Student: The target is an S26 family signal peptidase from Thiolapillus sp., possibly just one domain of it, and the design is a 65-residue minibinder.

Target: MPWTAFLYSKKPFRDDLHYGDLVVFRSQGLEPIFKDGSLLTKFAAGLPGDKVEIRNDRAYVNGVYWDRLWGLTYLHEPPGSYDRSFVIKDDEILTLSVNAGSYDGRYWGPLKKDRIVGYAKAIF

Starting binder: MDVDDLRVVEVEELDSERLLVFLNSGEEIVVDKADLEESELDGVSSLYVEVEVNDYSFYIIFNKN

Here is the predicted structure of the unmutated complex.
């Protein structure tokens, strides 16, 4: 059976992240979905200064639609319960995934940059 | 080649216990399957290992089809 693999640099904190870069971090406070310390990889979908909106269970970054919050029933949360807006701080990014089943920053908000333990540049 | 441009081009099974990872630099890495740990890549379960290549440290994150 074929294997595929990707390489992620374990560089310390970076100030030069770009949209679509992949960031690697350890989960914290996301149980039972992720056991604390689980290695997670997500896209850098929002950068400092970006406006994030969750509106009618839909995520937008600077007005650009990303995806819905498909997991509300699984999380036992009513429609609209995550609706909010915020501006990403200088020491934060927003992590999102293209997979509809992703548990990511659309639910739990921004990630502190100092939690990034690895990265890869976008190839798109 | 810049370390930021380093990437995996192919993975082969060496045997039942080991993988051979080919990099675009021409370098090859032998990975013991017993060293693989659980991770999650973009909403999909994956496996990873930590490696060093020329004094630089990396995660290799694997998917098995």
């Amino acid at each position: 059976m074929p294997w595929t693999a990707f390489l992620y640099s374990k560089k310390p904190f970076r100030d030069d992240l770009h949209y679509g870069d992949l960031v690697v971090f350890r989960s914290q406070g996301l149980e039972p979905i992720f056991k604390d310390g689980s290695l997670l990889t997500k896209f850098a979908a929002g950068l400092p200064g970006d406006k994030v909106e969750i509106r009618n269970d839909r995520a937008y970054v600077n007005g650009v639609y990303w995806d819905r919050l498909w997991g509300l029933t699984y999380l036992h949360e009513p429609p609209g319960s995550y609706d909010r807006s915020f501006v990403i701080k200088d020491d934060e990014i927003l992590t999102l995934s293209v997979n509809a089943g992703s548990y990511d920053g659309r639910y739990w908000g921004p990630l502190k940059k100092d939690r990034i333990v690895g990265y890869a540049k976008a190839i798109f | 080649m810049d370390v930021d441009d380093l990437r995996v081009v192919e993975v082969e099974e060496l045997d039942s216990e080991r993988l051979l990872v080919f990099l675009n630099s021409g370098e090859e890495i032998v990975v013991d399957k017993a060293d693989l740990e659980e991770s999650e890549l973009d909403g999909v379960s994956s496996l990873y290992v930590e490696v060093e290549v020329n004094d630089y440290s990396f995660y290799i994150i694997f998917n098995k089809n």

How does the binder sit?

Tutor: All the structures and outcomes here are model predictions, plausible but untested by experiment. The binder pairs with two target strands through backbone hydrogen bonds. Its C-terminal stretch, Ser57 to Asn65, runs antiparallel to the target's Pro2 to Lys10, while binder Glu40 and Asp42 pair with target Leu39 and Thr41. Several hydrophobic binder side chains gather around target Trp3, and binder Glu40 and Glu50 form salt bridges. This is our baseline, and each mutant is made from and compared with the best design so far.

Student: What happens when the binder takes V11P and E13R?

Tutor: The modelled interface deteriorates sharply, and no reliable binding pose emerges. In the baseline, binder Val11 rests against target Trp3 and Glu13 grazes it. Proline lacks a backbone NH and may disrupt this binder strand, though the arginine could also contribute.

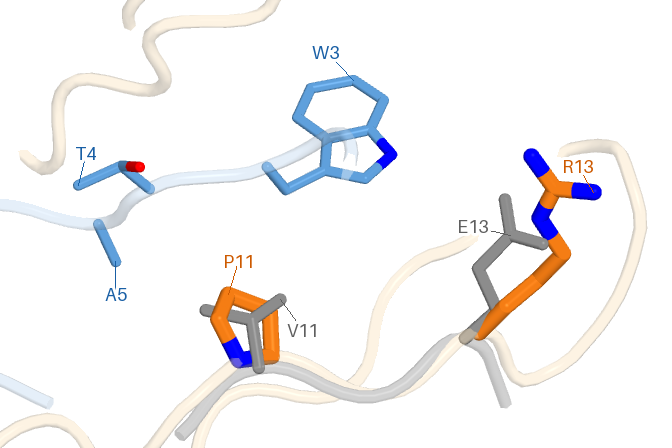
V11P and E13R near target Trp3, Thr4 and Ala5, with old side chains in gray, new ones in orange and target residues in blue. Dashes in these pictures mark polar contacts in a single prediction; the text counts only contacts that most of the models share.

Student: And E40H with F62Y?

Tutor: Predicted binding is much weaker, again without a trustworthy pose. Binder Glu40 forms a salt bridge with target Lys42, which histidine cannot reproduce. Binder Phe62 lies against target Trp3 and Ala5, where an added hydroxyl might lack a partner. Either could be responsible.

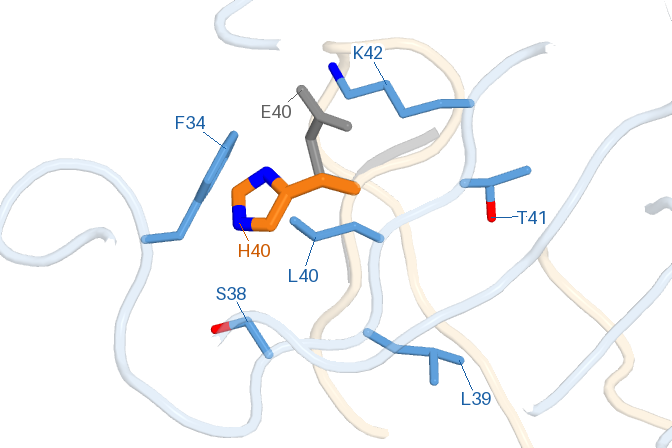
E40H with target Phe34, Leu39, Thr41 and Lys42.

Student: What about V8M, F58R and F62H?

Tutor: The predicted effect is strongly negative, and the binder cannot be placed with confidence. The original side chains cover target residues Trp3 and Ala5 through Ser9. Replacing two phenylalanines with charged or polar groups probably spoils this largely hydrophobic contact, and the longer methionine may not fit.

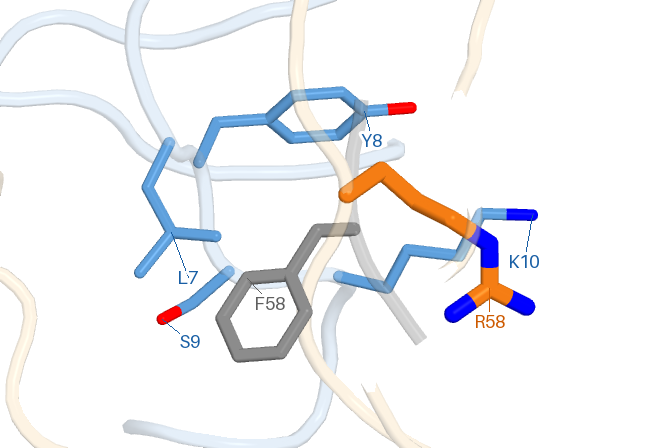
F58R beside target Leu7, Tyr8, Ser9 and Lys10.

Student: How do D4F and N65H fare?

Tutor: The modelled interface improves. Binder Asp4 touches target Lys121, whereas Phe4 spreads across target Ser9, Lys11, Pro12 and Phe13, plausibly burying more nonpolar surface. At the other end, binder His65 keeps the backbone bond to target Pro2, leans on Pro2 and Thr4, and hydrogen-bonds to Thr4. Either may help, and both enter the baseline.

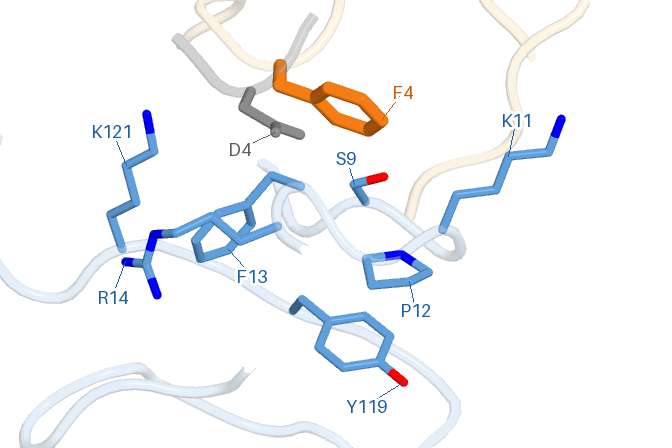
D4F among target Ser9, Lys11, Pro12, Phe13 and Lys121.

Student: What do L23K, F58I and Y59L do?

Tutor: They make predicted binding far weaker, leaving no dependable pose. Binder Tyr59 reaches target Lys10, Val24, Leu39, Val117 and Gly118, and Phe58 covers target Leu7 to Ser9. Smaller side chains probably leave gaps. L23K also puts a charge near target Leu7, and perhaps into the binder's core.

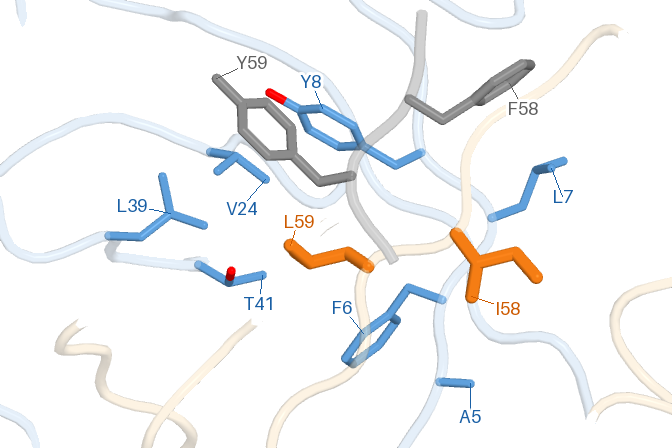
Y59L and F58I with target Phe6, Leu7, Tyr8, Val24 and Leu39.

Student: Suppose we make F58A and K64P.

Tutor: The predicted effect is negative. Binder Ala58 still meets target Leu7 but loses the ring's contacts with Tyr8 and Ser9. Binder Pro64 gives up the lysine's contacts with target Met1 and Trp3. A few contacts appear elsewhere, apparently too little to compensate.

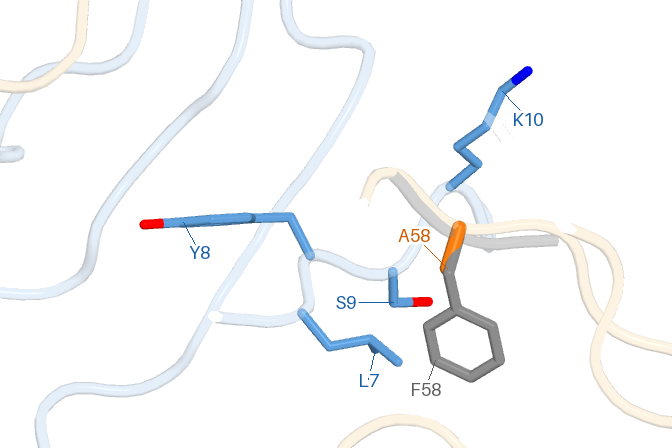
F58A beside target Leu7, Tyr8 and Ser9.

Student: And V8E together with L19S?

Tutor: The modelled interface deteriorates severely, with no credible pose. Binder Val8 sits against target Ala5 and Phe6, and binder Leu19 against target Trp3. Making both polar likely weakens this hydrophobic patch, and might loosen the binder's own fold.

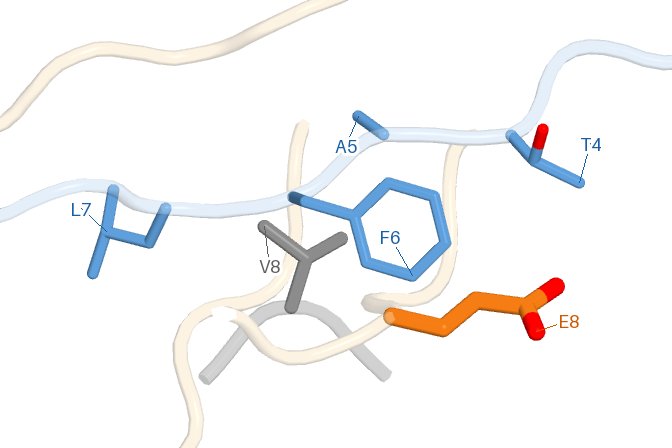
V8E near target Ala5, Phe6 and Leu7, with the mutant laid onto the baseline's pose.

Student: What comes of L41H and N63E?

Tutor: Predicted binding is stronger. Binder Leu41 touches just target Thr41, while His41 also reaches target Phe6 and Tyr8 and hydrogen-bonds to Tyr8. A small polar ring seems suited to these aromatic neighbours. Binder Glu63 keeps the backbone bond to target Thr4 and adds contact with Phe6. The pair is carried forward into the baseline.

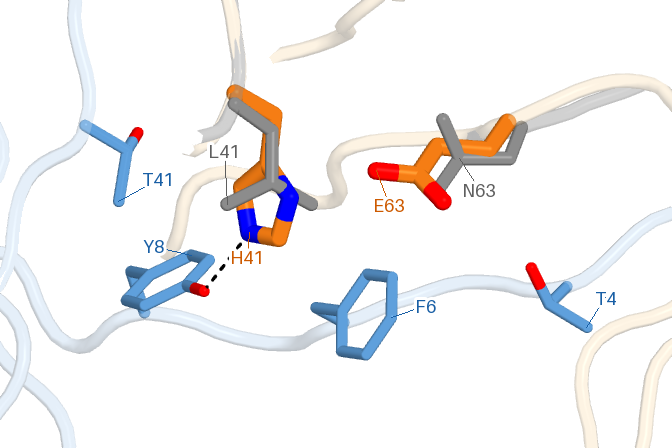
L41H and N63E with target Thr4, Phe6, Tyr8 and Thr41.

Student: How about L19I, E63D and H65N?

Tutor: The predicted effect is about neutral, so the baseline stays. Binder Ile19 still meets target Trp3, and binder Asp63 retains the contacts with target Thr4 and Phe6. Binder Asn65 loses some of the histidine's surface contact but keeps hydrogen bonds to target Pro2 and Thr4. These positions appear to tolerate similar side chains.

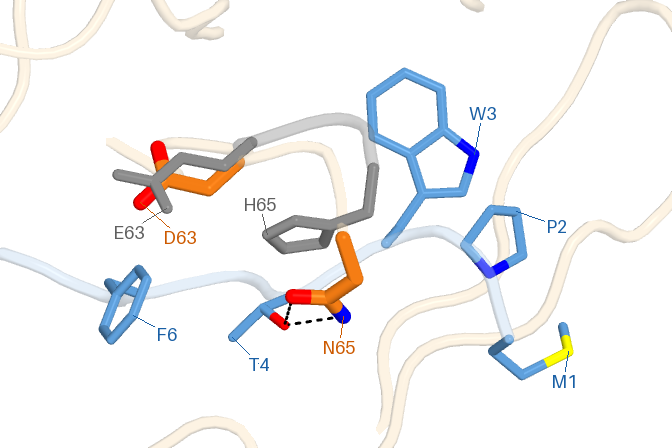
H65N and E63D along target Pro2, Thr4 and Phe6.

Student: What if we combine F4L, D42Y and Y48V?

Tutor: Predicted binding becomes much weaker. Binder Leu4 keeps target Phe13 but loses Ser9, Lys11 and Tyr119. Binder Tyr42 newly touches target Leu22 and Lys42, yet drops the aspartate's hydrogen bonds to Ser97. Binder Val48 cannot supply the tyrosine's hydrogen bond to target Arg26. Any of these losses could matter.

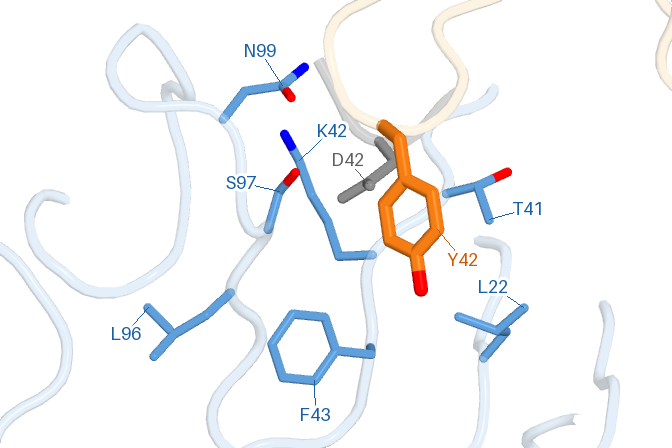
D42Y among target Leu22, Lys42, Phe43 and Ser97.

Student: And H41L with G43R?

Tutor: The modelled interface deteriorates greatly. Back at leucine, binder position 41 loses target Phe6 and Tyr8, hydrogen bond included. Binder Gly43 skims target Lys42 and Ser97, but arginine finds no lasting partner. Nearby, binder Glu40 loses its salt bridge and Asp42 its backbone bond to target Thr41, so replacing glycine may also distort the loop.

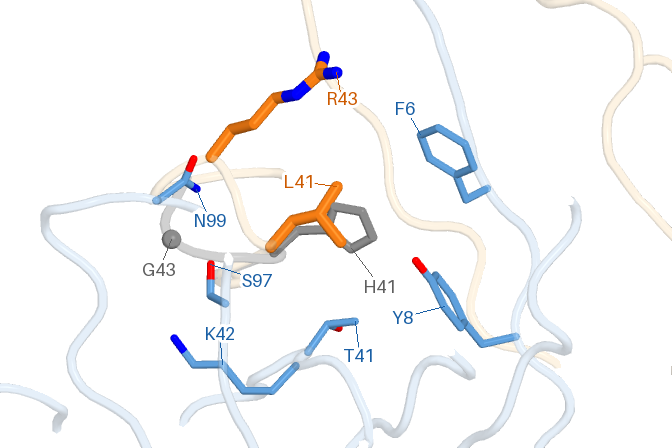
H41L and G43R with target Phe6, Tyr8, Thr41, Lys42 and Ser97.

Student: How does the combination of H41K and F62L do?

Tutor: Its predicted effect is negative. Binder Lys41 reaches target Phe6 and Thr41 but misses Tyr8, which may account for the decline. Binder Leu62 touches target Trp3 and Ala5 as phenylalanine does, so the contacts reveal no cost there, though they cannot exclude one.

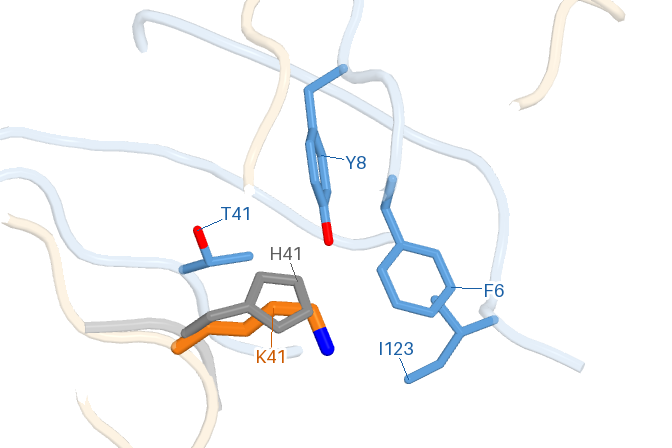
H41K beside target Phe6, Tyr8 and Thr41.

Student: What about E13R, Y56F and I61S?

Tutor: Predicted binding is far weaker. Binder Arg13 loses the glutamate's light touch on target Met1 and Trp3, and binder Phe56 loses the tyrosine's contact with target Lys11. Binder Ser61 keeps its backbone pairing but trades isoleucine's nonpolar contact with target Tyr8 for a hydrogen bond. Gaining a hydrogen bond does not guarantee a better interface.

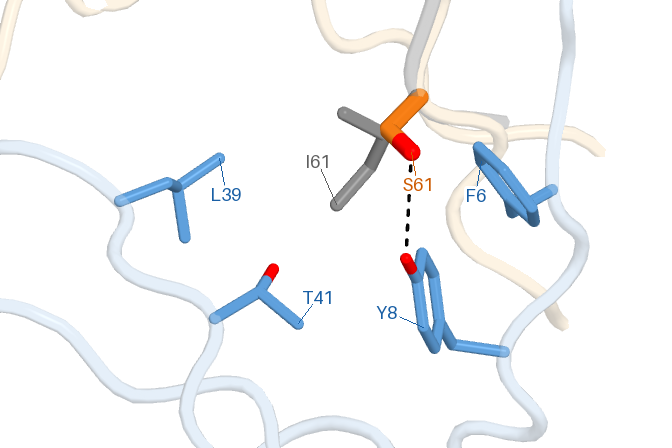
I61S near target Phe6, Tyr8, Leu39 and Thr41.

Student: And H41Y with H65V?

Tutor: The predicted effect is strongly negative. Binder Tyr41 touches target Phe6 and Thr41 but not Tyr8, so an aromatic ring alone does not seem to replace histidine. Binder Val65 only brushes the target's N-terminus, having lost the hydrogen bonds to Pro2 and Thr4.

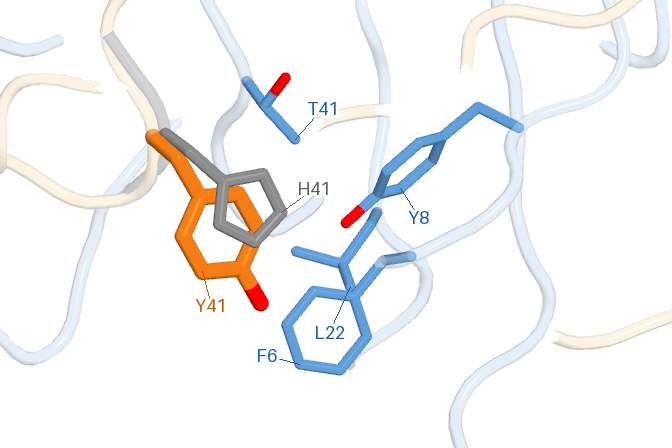
H41Y with target Phe6, Tyr8, Leu22 and Thr41.

Student: What if H41Y comes with S39Y instead?

Tutor: The modelled interface again deteriorates sharply. Binder Tyr39 meets target Leu39, as serine already does, while binder Tyr41 loses both target Phe6 and Tyr8. Binder Glu40 also loses its backbone bond to target Thr41, suggesting that the bulky rings disturb the strand pairing.

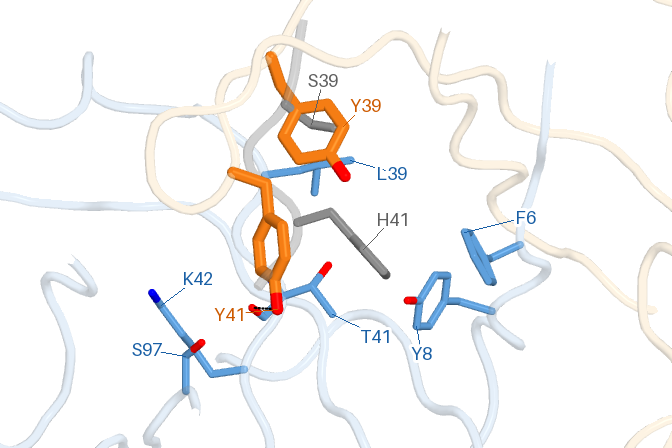
H41Y and S39Y near target Phe6, Tyr8, Leu39 and Thr41.

Student: And S39I with H41V at the same positions?

Tutor: Predicted binding weakens greatly. Binder Ile39 stays on target Leu39, but binder Val41 leaves target Phe6, Tyr8 and Thr41 for Leu39. Binder Asp42 now pairs with the backbone of target Leu39, so the strand appears to have slipped out of its earlier register.

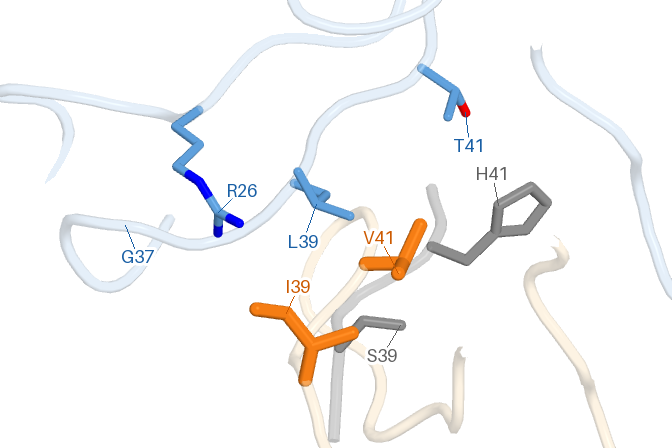
H41V and S39I with target Arg26, Leu39 and Thr41, with the baseline binder laid onto the new pose.

Student: What do E40Q and Y48Q give?

Tutor: A large negative predicted effect. Binder Gln40, being uncharged, loses the salt bridge to target Lys42, along with the Phe34 contact and the backbone bond to Thr41. Binder Gln48 leaves target Arg26 and Leu39 and hydrogen-bonds to Tyr8. The strand seems to slip here too, perhaps because two anchors go at once.

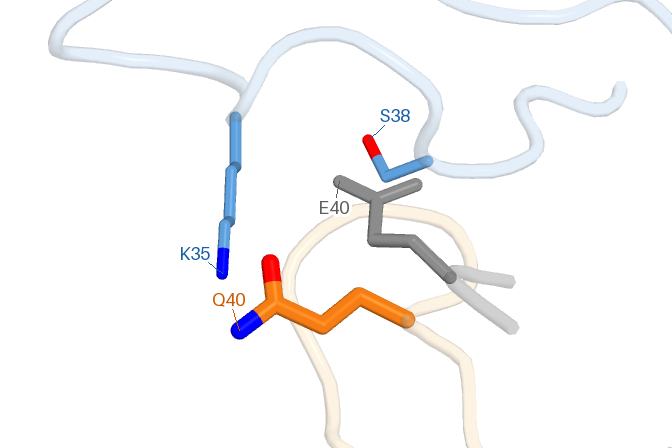
E40Q near target Lys35 and Ser38, with the baseline binder laid onto the new pose.

Student: How about L47I and Y56W?

Tutor: The modelled interface deteriorates. Binder Ile47 still touches target Trp3, and binder Trp56 still touches target Lys11. Elsewhere, binder Val11 loses target Ala5 and binder Tyr59 gains contact with target Tyr8. These small shifts offer no clear explanation.

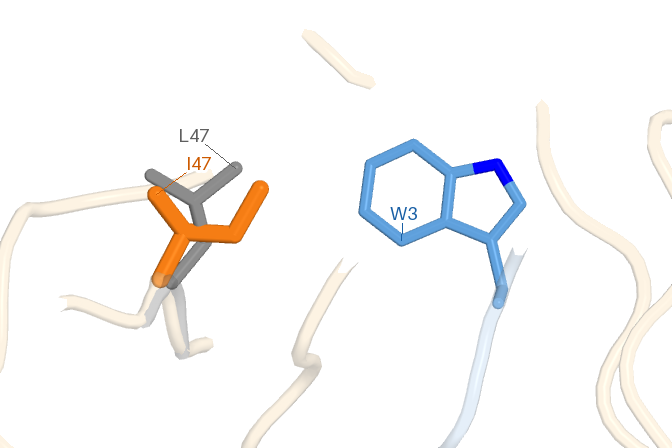
L47I beside target Trp3.

Student: What happens with E38P, D42Q and I60M?

Tutor: Predicted binding is stronger, and this becomes the baseline. Binder position 38 has no persistent target contact before or after. Binder Gln42 keeps the backbone bonds to target Thr41 and Ser97 and reaches Leu22, but gives up other contacts with Phe43, Ser97 and Asn99. Binder Met60 meets target Leu7 like isoleucine, while binder Val8 gains Leu7 and Glu13 settles against target Trp3. A snugger hydrophobic fit is possible, but no single mutation can be credited.

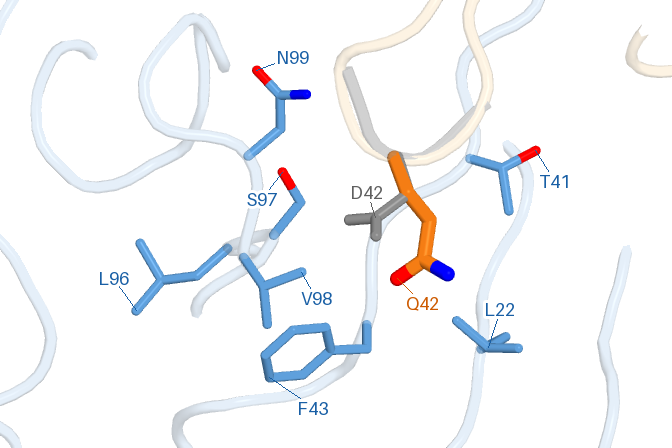
D42Q among target Leu22, Thr41, Phe43, Ser97 and Asn99.

Student: Which design comes out best overall?

Tutor: That one, carrying D4F, E38P, L41H, D42Q, I60M, N63E and N65H. Its predicted binding is far stronger than the starting design's, and its interface is modelled with confidence.

Final binder: MDVFDLRVVEVEELDSERLLVFLNSGEEIVVDKADLEPSEHQGVSSLYVEVEVNDYSFYMIFEKH

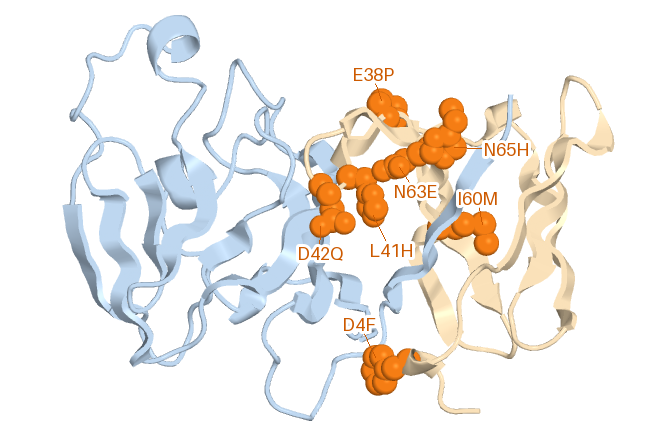
The whole final complex, with the target in pale blue, the binder in pale orange and side chains that differ from the start as orange spheres.

Student: So what does this target want from a binder?

Tutor: The predictions favor two well-registered strand pairings, one along target Pro2 to Lys10 and one at target Leu39 and Thr41, supported by well-matched side chains. Since the mutations come in groups, each individual preference is an inference.

Along the first pairing, they favor hydrophobic cover for target Trp3, Ala5 and Leu7, from binder positions 8, 11, 19, 47, 60 and 62. Binder Phe58 and Tyr59 supply broad aromatic contacts, and Ile61 lies against target Tyr8. Binder Phe4 extends the interface toward target Phe13, while histidine or asparagine at binder position 65 hydrogen-bonds to target Thr4.

Along the second, the clearest preference is histidine at binder position 41, touching target Phe6 and hydrogen-bonding to Tyr8. Every mutant that replaces it has weaker predicted binding. The predictions also favor binder Glu40 opposite target Lys42, Tyr48 near target Arg26, a polar glutamine or aspartate at binder position 42, and small residues at 39 and 43.

They argue against putting charged or polar groups into the hydrophobic patch, shrinking the aromatic anchors, placing proline at binder position 11 or 64, and crowding the short strand around binder His41.